# Shaping a nanobody against an AraC family regulator

The target, from a Conexibacter AraC family transcriptional regulator: MQRPDTVHTRTQLYARAIEIVEREHGTQIEIDAVAARLTTSRRQLQRAFTEIGRTTFRRHLTAVRMANAARLLTDPSLTVGAVARRVGYSQQAQFAKSFRAHFGSLPSEYRRERIVVAVR

The starting nanobody: QVQLQESGGGLVQAGGSLRLSCAASGIPLSLLSMAWYRQTPGKQRERIAIITRVGRLKYVDSVKGRFTISRDDAKNTMYLQMNSLIPEDTAVYYCNLIDNADREVKEFWGRGTQVTVSS

In silico complex, binder last:
């Protein structure tokens, strides 16, 4: 059973953390560095994600990166490799695997599906 | 520790139905993408259905309209409803759970369950 003060503190910690992730998902962001910036421990930050967000730091970061990648893929001037780098992947193969896991399609297939819909 | 338990395979006559189940423990399915694969002798394992963590559904053409992937988060179980079965559906069916955390994708596989569709 959680005390109200503990829930309020973890909610604030979670809110601050997701703001950092949304702004910085394209960088080499790591949980230890975020925890240090928020004047907390890795453990307390992970508990905030689990208890408030019902996810983990790593899963949230991936979800943010994939959502932003999907938006960038609607721009035909960006290569898949450029999209991957903008959302924080150094290797296109890793990006493609993660994207397929998240959306069920490879980035190139996803783009083609969306381009076809847009022409109609 | 992630563990998978598959069930629901077996022998069925053409035109019949089966429901495959994949019960998971050690991680909430709400955090995962999930897929069913099948394999016939001499061919590579084929993904036939996926339900992603965000709820996107995709099927290969050969099963569209006949197979339905779903999940029950309360039971932590994924399903494959297989209707209008034909002998070409005979295969070993595999449950695949996909943990997409950070830049590392981790996959967990069941042992497979045989589905045999008699003519």
């Amino acid at each position: 059973m959680q005390r109200p003060d503990t829930v309020h503190t973890r909610t604030q910690l979670y809110a601050r953390a997701i703001e950092i992730v949304e702004r910085e998902h394209g960088t080499q962001i790591e949980i230890d560095a975020v925890a240090a910036r928020l004047t907390t421990s890795r453990r307390q930050l992970q508990r905030a994600f689990t208890e408030i967000g019902r996810t983990t730091f790593r899963r949230h970061l991936t979800a943010v990166r994939m959502a932003n990648a999907a938006r960038l893929l609607t721009d035909p001037s960006l290569t898949v490799g450029a999209v991957a780098r903008r959302v924080g992947y150094s290797q296109q193969a890793q990006f493609a695997k993660s994207f397929r896991a998240h959306f069920g399609s490879l980035p190139s297939e996803y783009r083609r599906e969306r381009i076809v819909v847009a022409v109609r | 520790q992630v563990q998978l338990q598959e069930s629901g395979g077996g022998l069925v006559q053409a035109g019949g139905s089966l429901r495959l189940s994949c019960a998971a423990s050690g991680i909430p399915l709400s955090l995962l993408s999930m897929a069913w694969y099948r394999q016939t002798p001499g061919k590579q394992r084929e993904r036939i259905a996926i339900i992603t963590r965000v709820g996107r559904l995709k099927y290969v053409d050969s099963v569209k309209g006949r197979f339905t992937i779903s999940r029950d988060d309360a039971k932590n179980t994924m399903y494959l409803q297989m209707n209008s079965l034909i002998p070409e559906d005979t295969a070993v069916y595999y449950c695949n759970l996909i943990d997409n955390a950070d830049r590392e994708v981790k996959e967990f596989w069941g042992r497979g369950t045989q589905v045999t569709v008699s003519s």

The site centres on a target helix running through Lys97, Ser98, Ala101, His102 and Phe103, and the loop after it at Gly104 and Ser105. Target Arg58, Arg59 and Thr62 lie on one side, and Glu113 on the other. The binder's CDR2 loop faces the end of the helix, while CDR3 reaches toward Ser98 and the arginines.

Nothing here is measured in a lab: both the structures and the outcomes are computer predictions. Numbering is sequential along each chain, with no antibody scheme. Each design makes replacements in the template, the best binder so far, and is compared with it.

## 1. What do R56I/A101G do?

Binder Arg56, in CDR2, lies against target Phe103 and Tyr110, hydrogen-bonds to the Phe103 backbone and forms a salt bridge with Glu113. Binder Ala101, in CDR3, grazes target Arg58, Arg59 and Thr62.

The pair is expected to enhance affinity and becomes the template. Ile56 keeps only the contact with target Phe103, so the arginine's polar bonds appear dispensable. A compact hydrophobe may suit that ring, or Gly101 may ease the fit of CDR3; their effects cannot be separated.

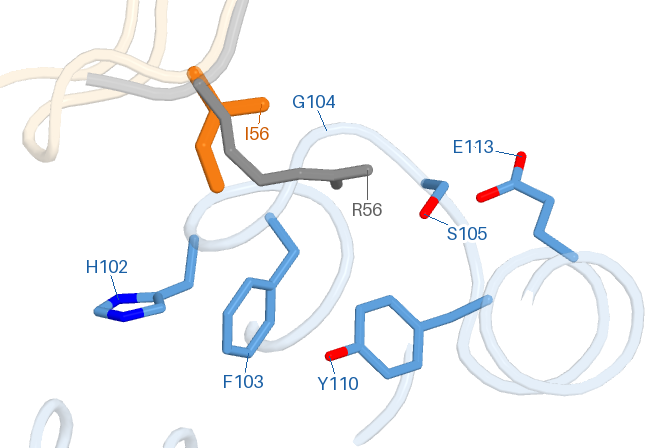
R56I near target Phe103, Tyr110 and Glu113, with the old side chain gray, the new one orange and target residues blue. Dashes in these pictures mark polar contacts in a single prediction; the text goes by what most predictions agree on, which may be fewer bonds.

## 2. How does the binder take L31I/D102L?

Binder Leu31, in CDR1, rests on target Arg59 and hydrogen-bonds to it through the backbone. Binder Asp102, in CDR3, now only brushes target Arg58.

The design ranks far worse, and the model cannot place it reliably. Leucine may be awkward beside the target's arginines, though the altered branching at position 31 could also matter.

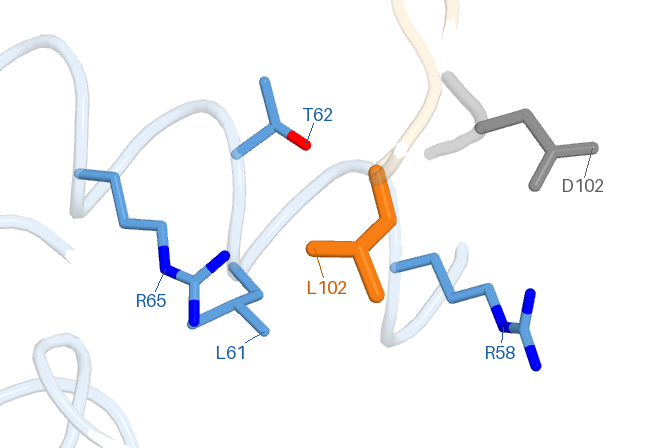
D102L beside target Arg58, Leu61, Thr62 and Arg65.

## 3. What about R53L/D102G?

Binder Arg53, in CDR2, sits near the like charge of target Arg59. Binder Asp102 has just its faint contact with target Arg58.

This design ranks better and is the new template. Leu53 finds no stable partner, and Gly102 merely skims target Arg58 and Thr62. The gain plausibly comes from relieving charge repulsion, from a more pliable CDR3, or both.

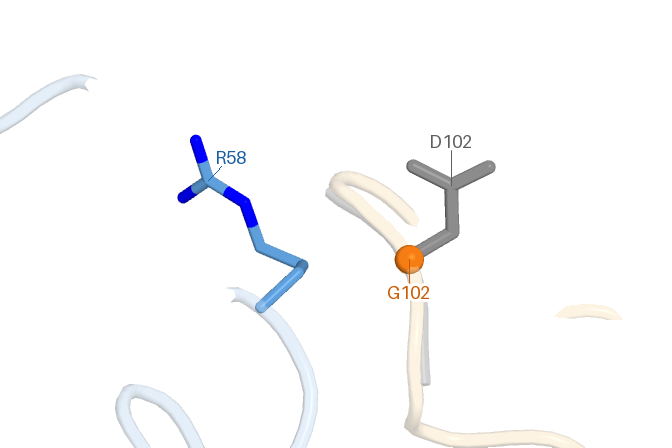
D102G next to target Arg58.

## 4. Where do V54Y/N100L lead?

Binder Val54, in CDR2, leans on target His102. Binder Asn100, in CDR3, nestles against target Ser98 and Ala101, hydrogen-bonding to both the side chain and backbone of Ser98.

A large drop in affinity is predicted. Leu100 fills the same spot but cannot make those bonds. Tyr54 gains a hydrogen bond to target His102, while binder Thr52 loses its own to that residue's backbone. Both losses are plausible causes.

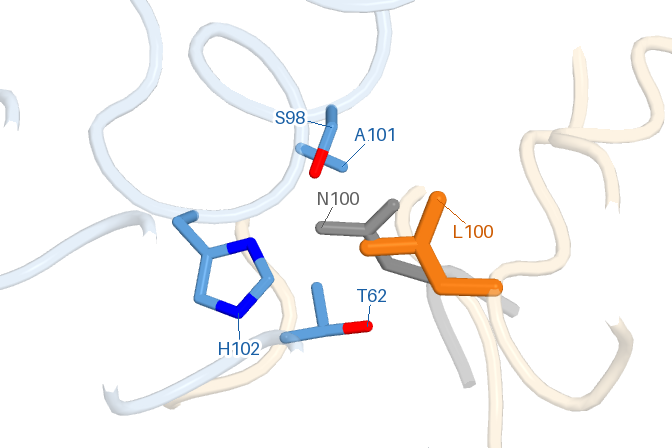
N100L among target Thr62, Ser98, Ala101 and His102.

## 5. What happens with G101T/V105I?

Binder Gly101 is at the edge of contact with target Arg58 and Arg59. Binder Val105, also in CDR3, sits on target Lys97 and Ser98.

The result ranks far worse, with no dependable binding pose. Threonine's branched side chain may restrict the loop, or isoleucine may crowd the helix.

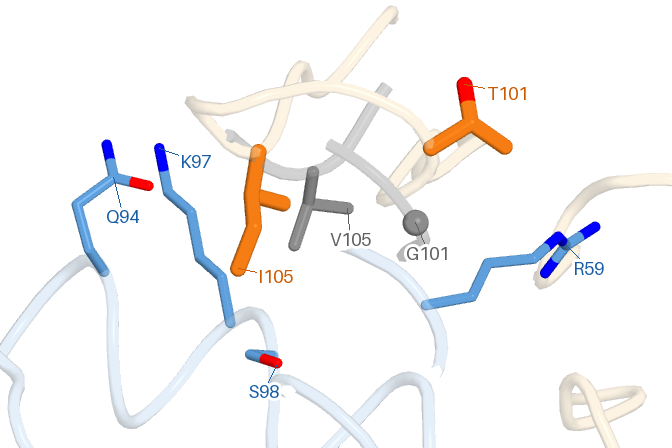
V105I and G101T with target Arg59, Gln94, Lys97 and Ser98.

## 6. How do L31Q/V54D fare?

Both replacements make a hydrophobic contact polar: binder Leu31 on target Arg59, and binder Val54 on target His102.

They are expected to reduce affinity, even though Gln31 adds hydrogen bonding to target Arg59. Asp54 shifts to target Phe103, binder Thr52 lets go of His102, and binder Ile56 leaves Phe103. A carboxylate is probably a poor neighbour for this aromatic patch.

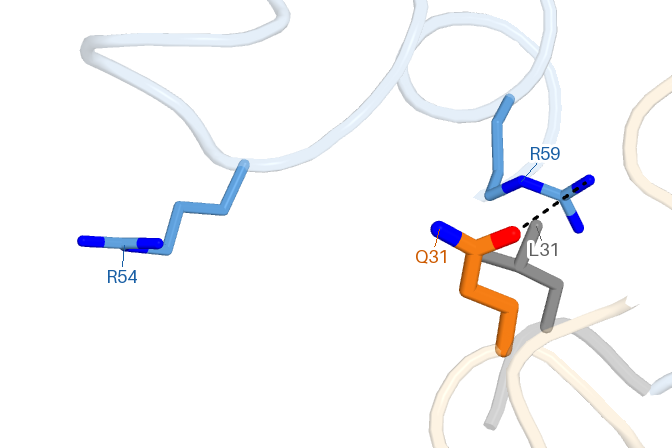
L31Q near target Arg54 and Arg59.

## 7. What comes of S33F/I50L?

Binder Ser33, in CDR1, hydrogen-bonds to the backbone of target Ala101. Binder Ile50, in CDR2, hardly reaches target Gly104.

This design ranks far below the template. Phe33 meets target Arg100 and Ala101 without the hydrogen bond, and Leu50 settles on Gly104. Binder Thr52 loses its backbone partner and Ile56 its packing, suggesting that the added bulk displaces CDR2.

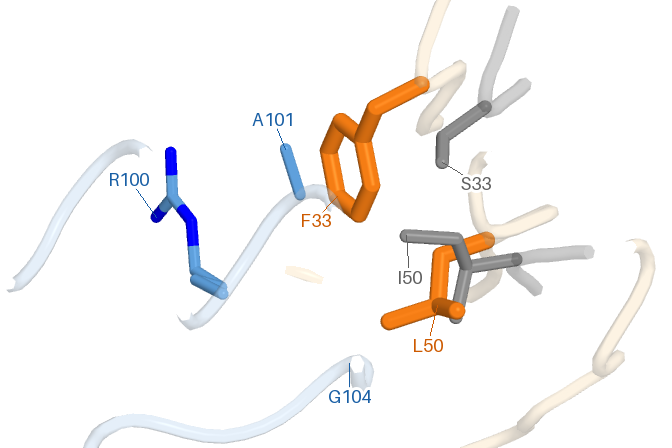
S33F and I50L facing target Arg100, Ala101 and Gly104.

## 8. What is the effect of T52F/D99W?

Binder Thr52, in CDR2, touches target His102 and Phe103 and hydrogen-bonds to the His102 backbone. Binder Asp99, in CDR3, forms a salt bridge with target Arg59.

Predicted affinity falls sharply, and no convincing complex emerges. The two large rings can reproduce neither the hydroxyl's bond nor the charge pair, and either loss might be enough.

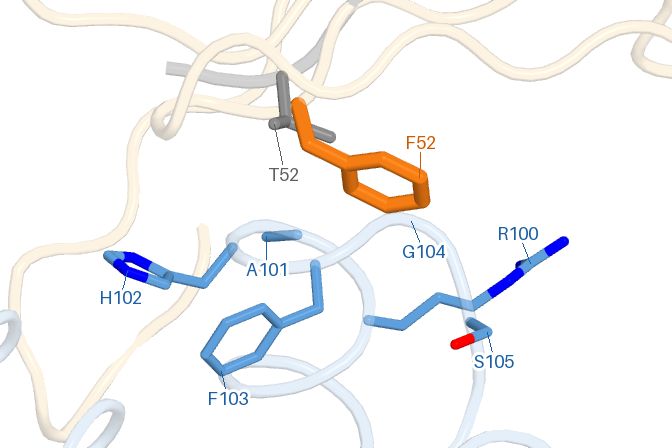
T52F overlaid on the template's pose, near target Ala101, His102, Phe103 and Gly104.

## 9. What do V54L/K58R change?

These replacements enlarge two CDR2 residues: Val54, on target His102, and Lys58, which lies over target Gly104 and pairs with Glu113.

The design ranks far worse. Yet Leu54 reaches both target His102 and Phe103, and Arg58 of the binder keeps the salt bridge while adding a bond to the Phe103 backbone. Binder Asn100 slips off target Ala101, but the contacts do not really explain so large a decline.

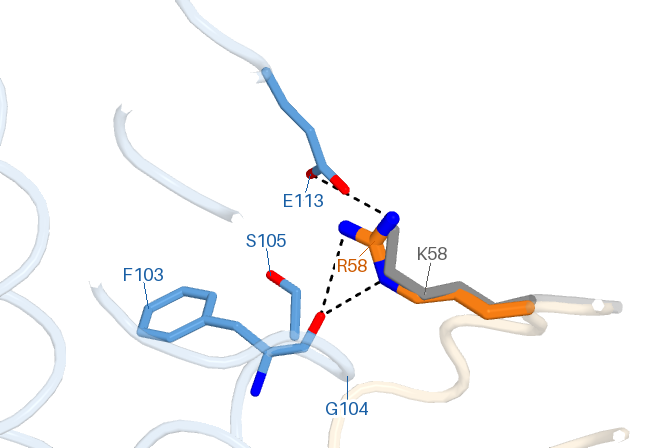
K58R with target Phe103, Gly104, Ser105 and Glu113.

## 10. How about N100Q/E104H?

The first replacement lengthens binder Asn100, with its hydrogen bonds to target Ser98, by one carbon. The second alters binder Glu104, in CDR3, which grazes target Gln94.

Affinity is expected to fall. Gln100 keeps the bond to the target Ser98 backbone, loses the one to its side chain, and spreads toward Thr62 and His102. His104 stays peripheral, so the amide's reach is the likelier issue.

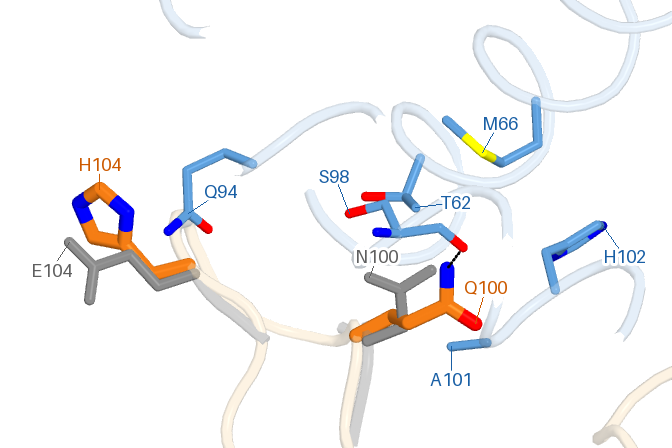
N100Q and E104H near target Thr62, Gln94, Ser98 and His102.

## 11. What follows from T52Q/N100S?

Binder Thr52 hydrogen-bonds to the target His102 backbone, and binder Asn100 to target Ser98. Both positions stay polar but change length.

The pair ranks far worse and yields no trustworthy pose. Polarity alone seems insufficient: these bonds probably need their donors and acceptors at particular distances.

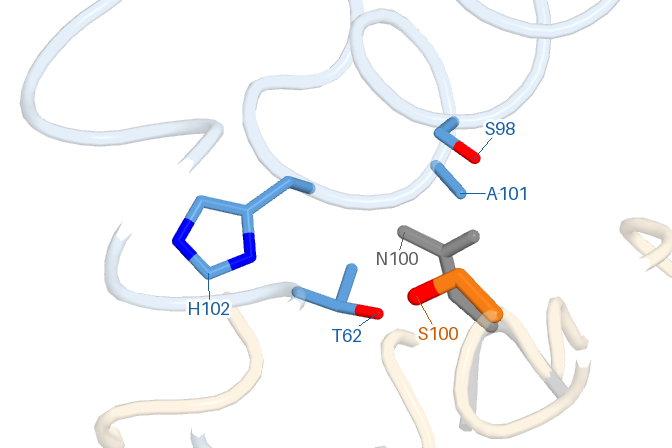
N100S beside target Thr62, Ser98, Ala101 and His102.

## 12. What do I56T/G102L bring?

Binder Ile56 covers target Phe103, while binder Gly102 skims target Arg58 and Thr62.

They are expected to reduce affinity greatly. Thr56 has no lasting contact. Leu102 packs against target Phe57, Arg58 and Leu61, but binder Ser33 loses its bond to target Ala101. The leucine may gain its contacts by shifting the binder, on top of the packing lost at position 56.

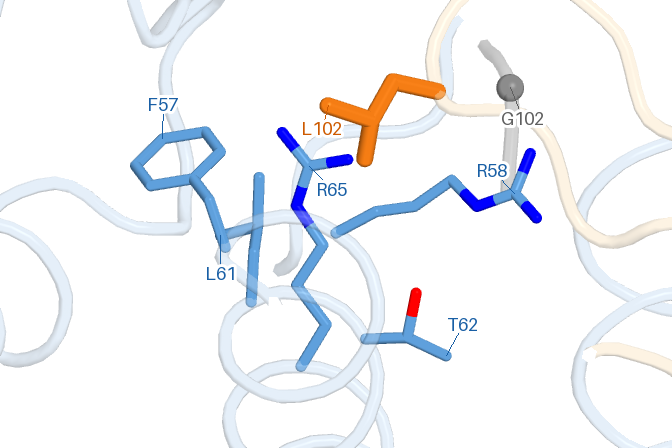
G102L near target Phe57, Arg58 and Leu61, with the old binder overlaid on the new pose.

## 13. How does the binder respond to V54D/G101P?

Binder Val54, against target His102, takes on a charge. Binder Gly101, just within reach of target Arg58 and Arg59, becomes a rigid ring.

The template ranks far better than this design. Pro101 makes a backbone hydrogen bond to target Thr62, but Asp54 again moves to Phe103, and binder Thr52 and Ile56 lose the same contacts as in design 6. That repetition suggests the aspartate unsettles CDR2, with proline perhaps adding strain.

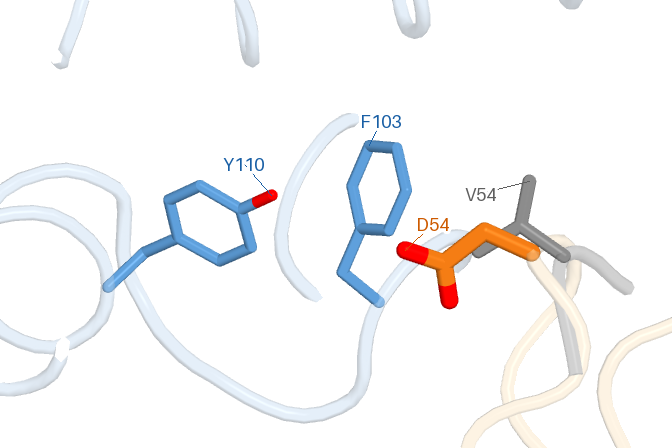
V54D near target Phe103 and Tyr110, with the old binder overlaid on the new pose.

## 14. What happens with V54N/E104G?

Binder Val54, on target His102, becomes polar without gaining a charge. Binder Glu104, faintly touching target Gln94, loses its side chain.

Much weaker binding is predicted. Asn54 scarcely meets target His102 or Phe103, and binder Ile56 comes off Phe103. Since larger, charged and neutral polar residues all appear in poorer designs, valine's compact, nonpolar shape may be what fits here.

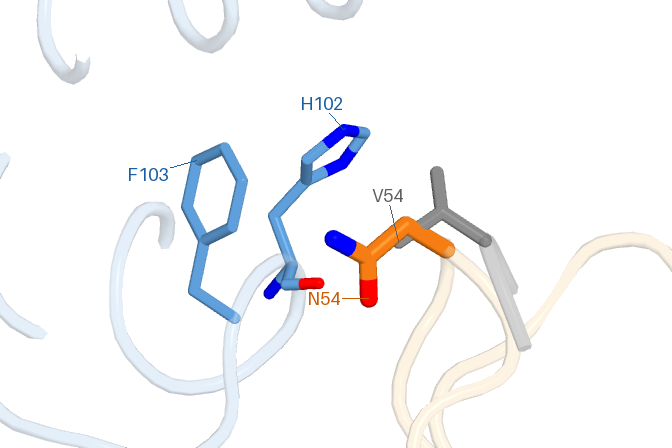
V54N beside target His102 and Phe103.

## 15. Where do G101P/K106E leave the design?

Binder Gly101 brushes target Arg58 and Arg59. Binder Lys106, in CDR3, has no regular target partner.

The design ranks far worse, without a credible pose. Proline could deny the loop a backbone shape it needs, although the charge reversal cannot be excluded.

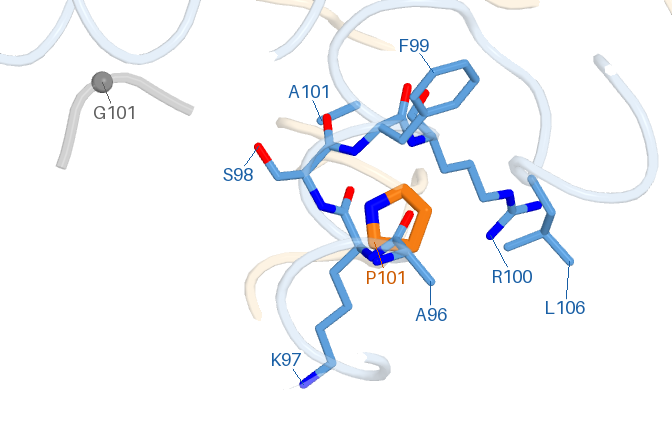
G101P overlaid on the template's pose, with target Lys97, Ser98, Arg100 and Ala101.

## 16. What about L31D/T52I?

Binder Leu31 lies along target Arg59. Binder Thr52 contacts target His102 and Phe103 and bonds to the His102 backbone.

This pair is expected to reduce affinity sharply, and the model cannot settle on a complex. Isoleucine keeps threonine's branching but lacks its hydroxyl. Every design replacing Thr52 loses a reliable pose, which points to that position, though each carries a second replacement.

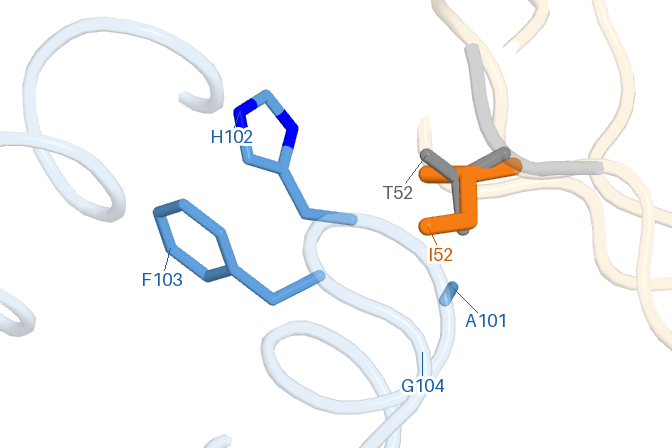
T52I against target Ala101, His102, Phe103 and Gly104.

## 17. What is the effect of I98L/N100G?

Binder Ile98, in CDR3, touches target Ala101. Binder Asn100 packs on the same alanine and hydrogen-bonds to target Ser98.

The design ranks worse. Leu98 preserves its contact, and Gly100 bonds to target Ser98 through its own backbone, perhaps a partial substitute. The asparagine's packing is gone, however, and binder Ile56 leaves target Phe103.

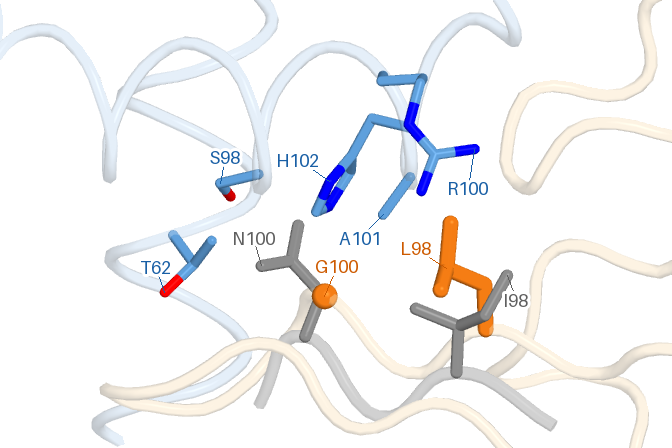
N100G and I98L near target Thr62, Ser98 and Ala101.

## 18. How do G101N/G102R fare?

Both binder glycines gain side chains. Gly101 skims target Arg58 and Arg59, and Gly102 skims target Arg58 and Thr62.

Predicted affinity drops a long way. Asn101 presses on target Arg59, and binder Asp99 loses its salt bridge to that arginine. The asparagine may be in the way, while Arg102 brings positive charge to an already positive patch.

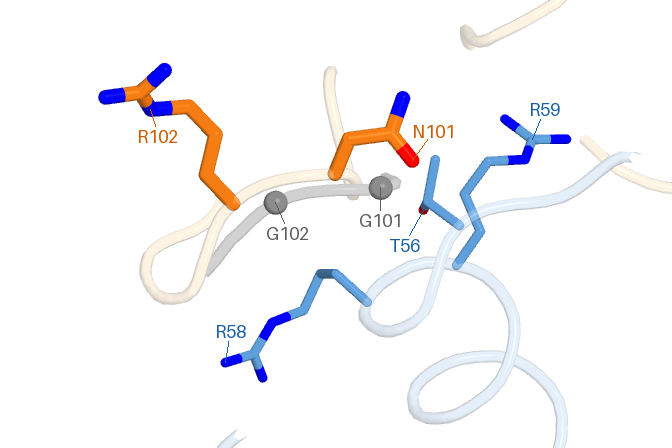
G101N and G102R beside target Thr56, Arg58 and Arg59.

## 19. What do L31Y/G101D do?

Binder Leu31 rests on target Arg59, and binder Gly101 is marginally in touch with target Arg58 and Arg59.

This design ranks far worse. Tyr31 keeps the packing, but Asp101 forms no salt bridge despite the nearby arginines. Binder Val105 slides from target Ser98 to Ala101. The contacts explain little, though CDR3 may again prefer minimal bulk at position 101.

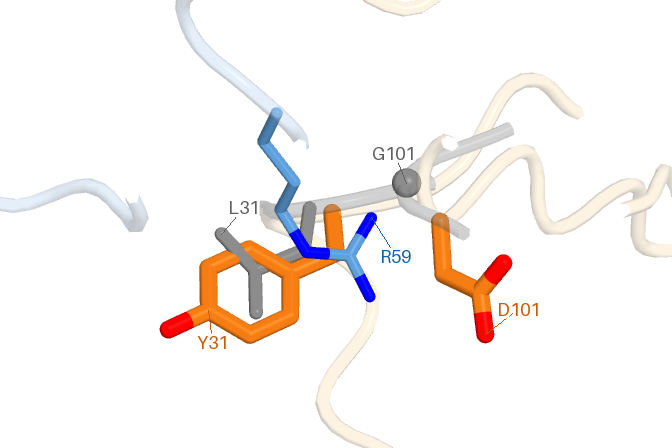
L31Y and G101D around target Arg59.

## What this target wants

The best binder overall is design 3, carrying R53L/R56I/A101G/D102G. It ranks far better than the starting nanobody, and its interface is predicted with confidence.

Its sequence: QVQLQESGGGLVQAGGSLRLSCAASGIPLSLLSMAWYRQTPGKQRERIAIITLVGILKYVDSVKGRFTISRDDAKNTMYLQMNSLIPEDTAVYYCNLIDNGGREVKEFWGRGTQVTVSS

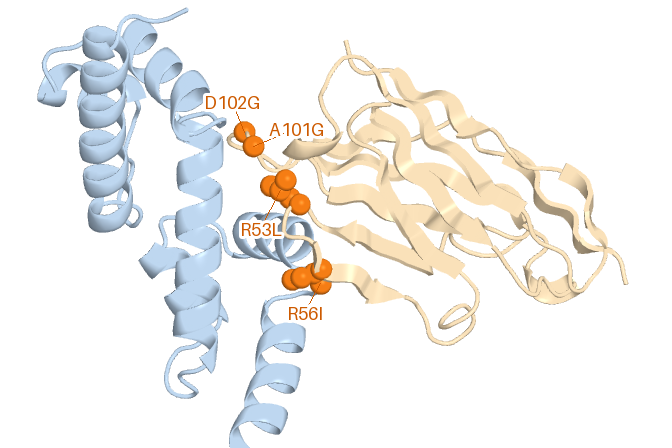
The final complex, with the target pale blue, the binder pale orange and side chains that differ from the start as orange spheres.

Replacements always come in pairs, so preferences at single positions are inferences. Around the end of the target helix, the predictions favor small hydroxyl side chains: binder Ser33 bonding to the target Ala101 backbone, and binder Thr52 to that of His102. Beside them, they favor compact hydrophobes, with binder Val54 on target His102 and Ile56 on target Phe103.

In CDR3, they favor Asn100, whose short amide fits target Ser98, followed by glycines at 101 and 102. Binder Ile98 and Val105 pack along the helix, and Leu31 of CDR1 covers target Arg59. Salt bridges flank the site, joining binder Lys58 to target Glu113, binder Asp99 to target Arg59, and binder Arg103 to target Glu30. An uncharged residue at binder position 53 also seems preferable near target Arg59.

The predictions argue against bulk at binder positions 33, 101 and 102, larger or polar residues at 54, and replacing Thr52 or Asn100. Several poorer designs gain contacts while disturbing existing ones, so the model appears to favor keeping these short, closely fitted interactions intact.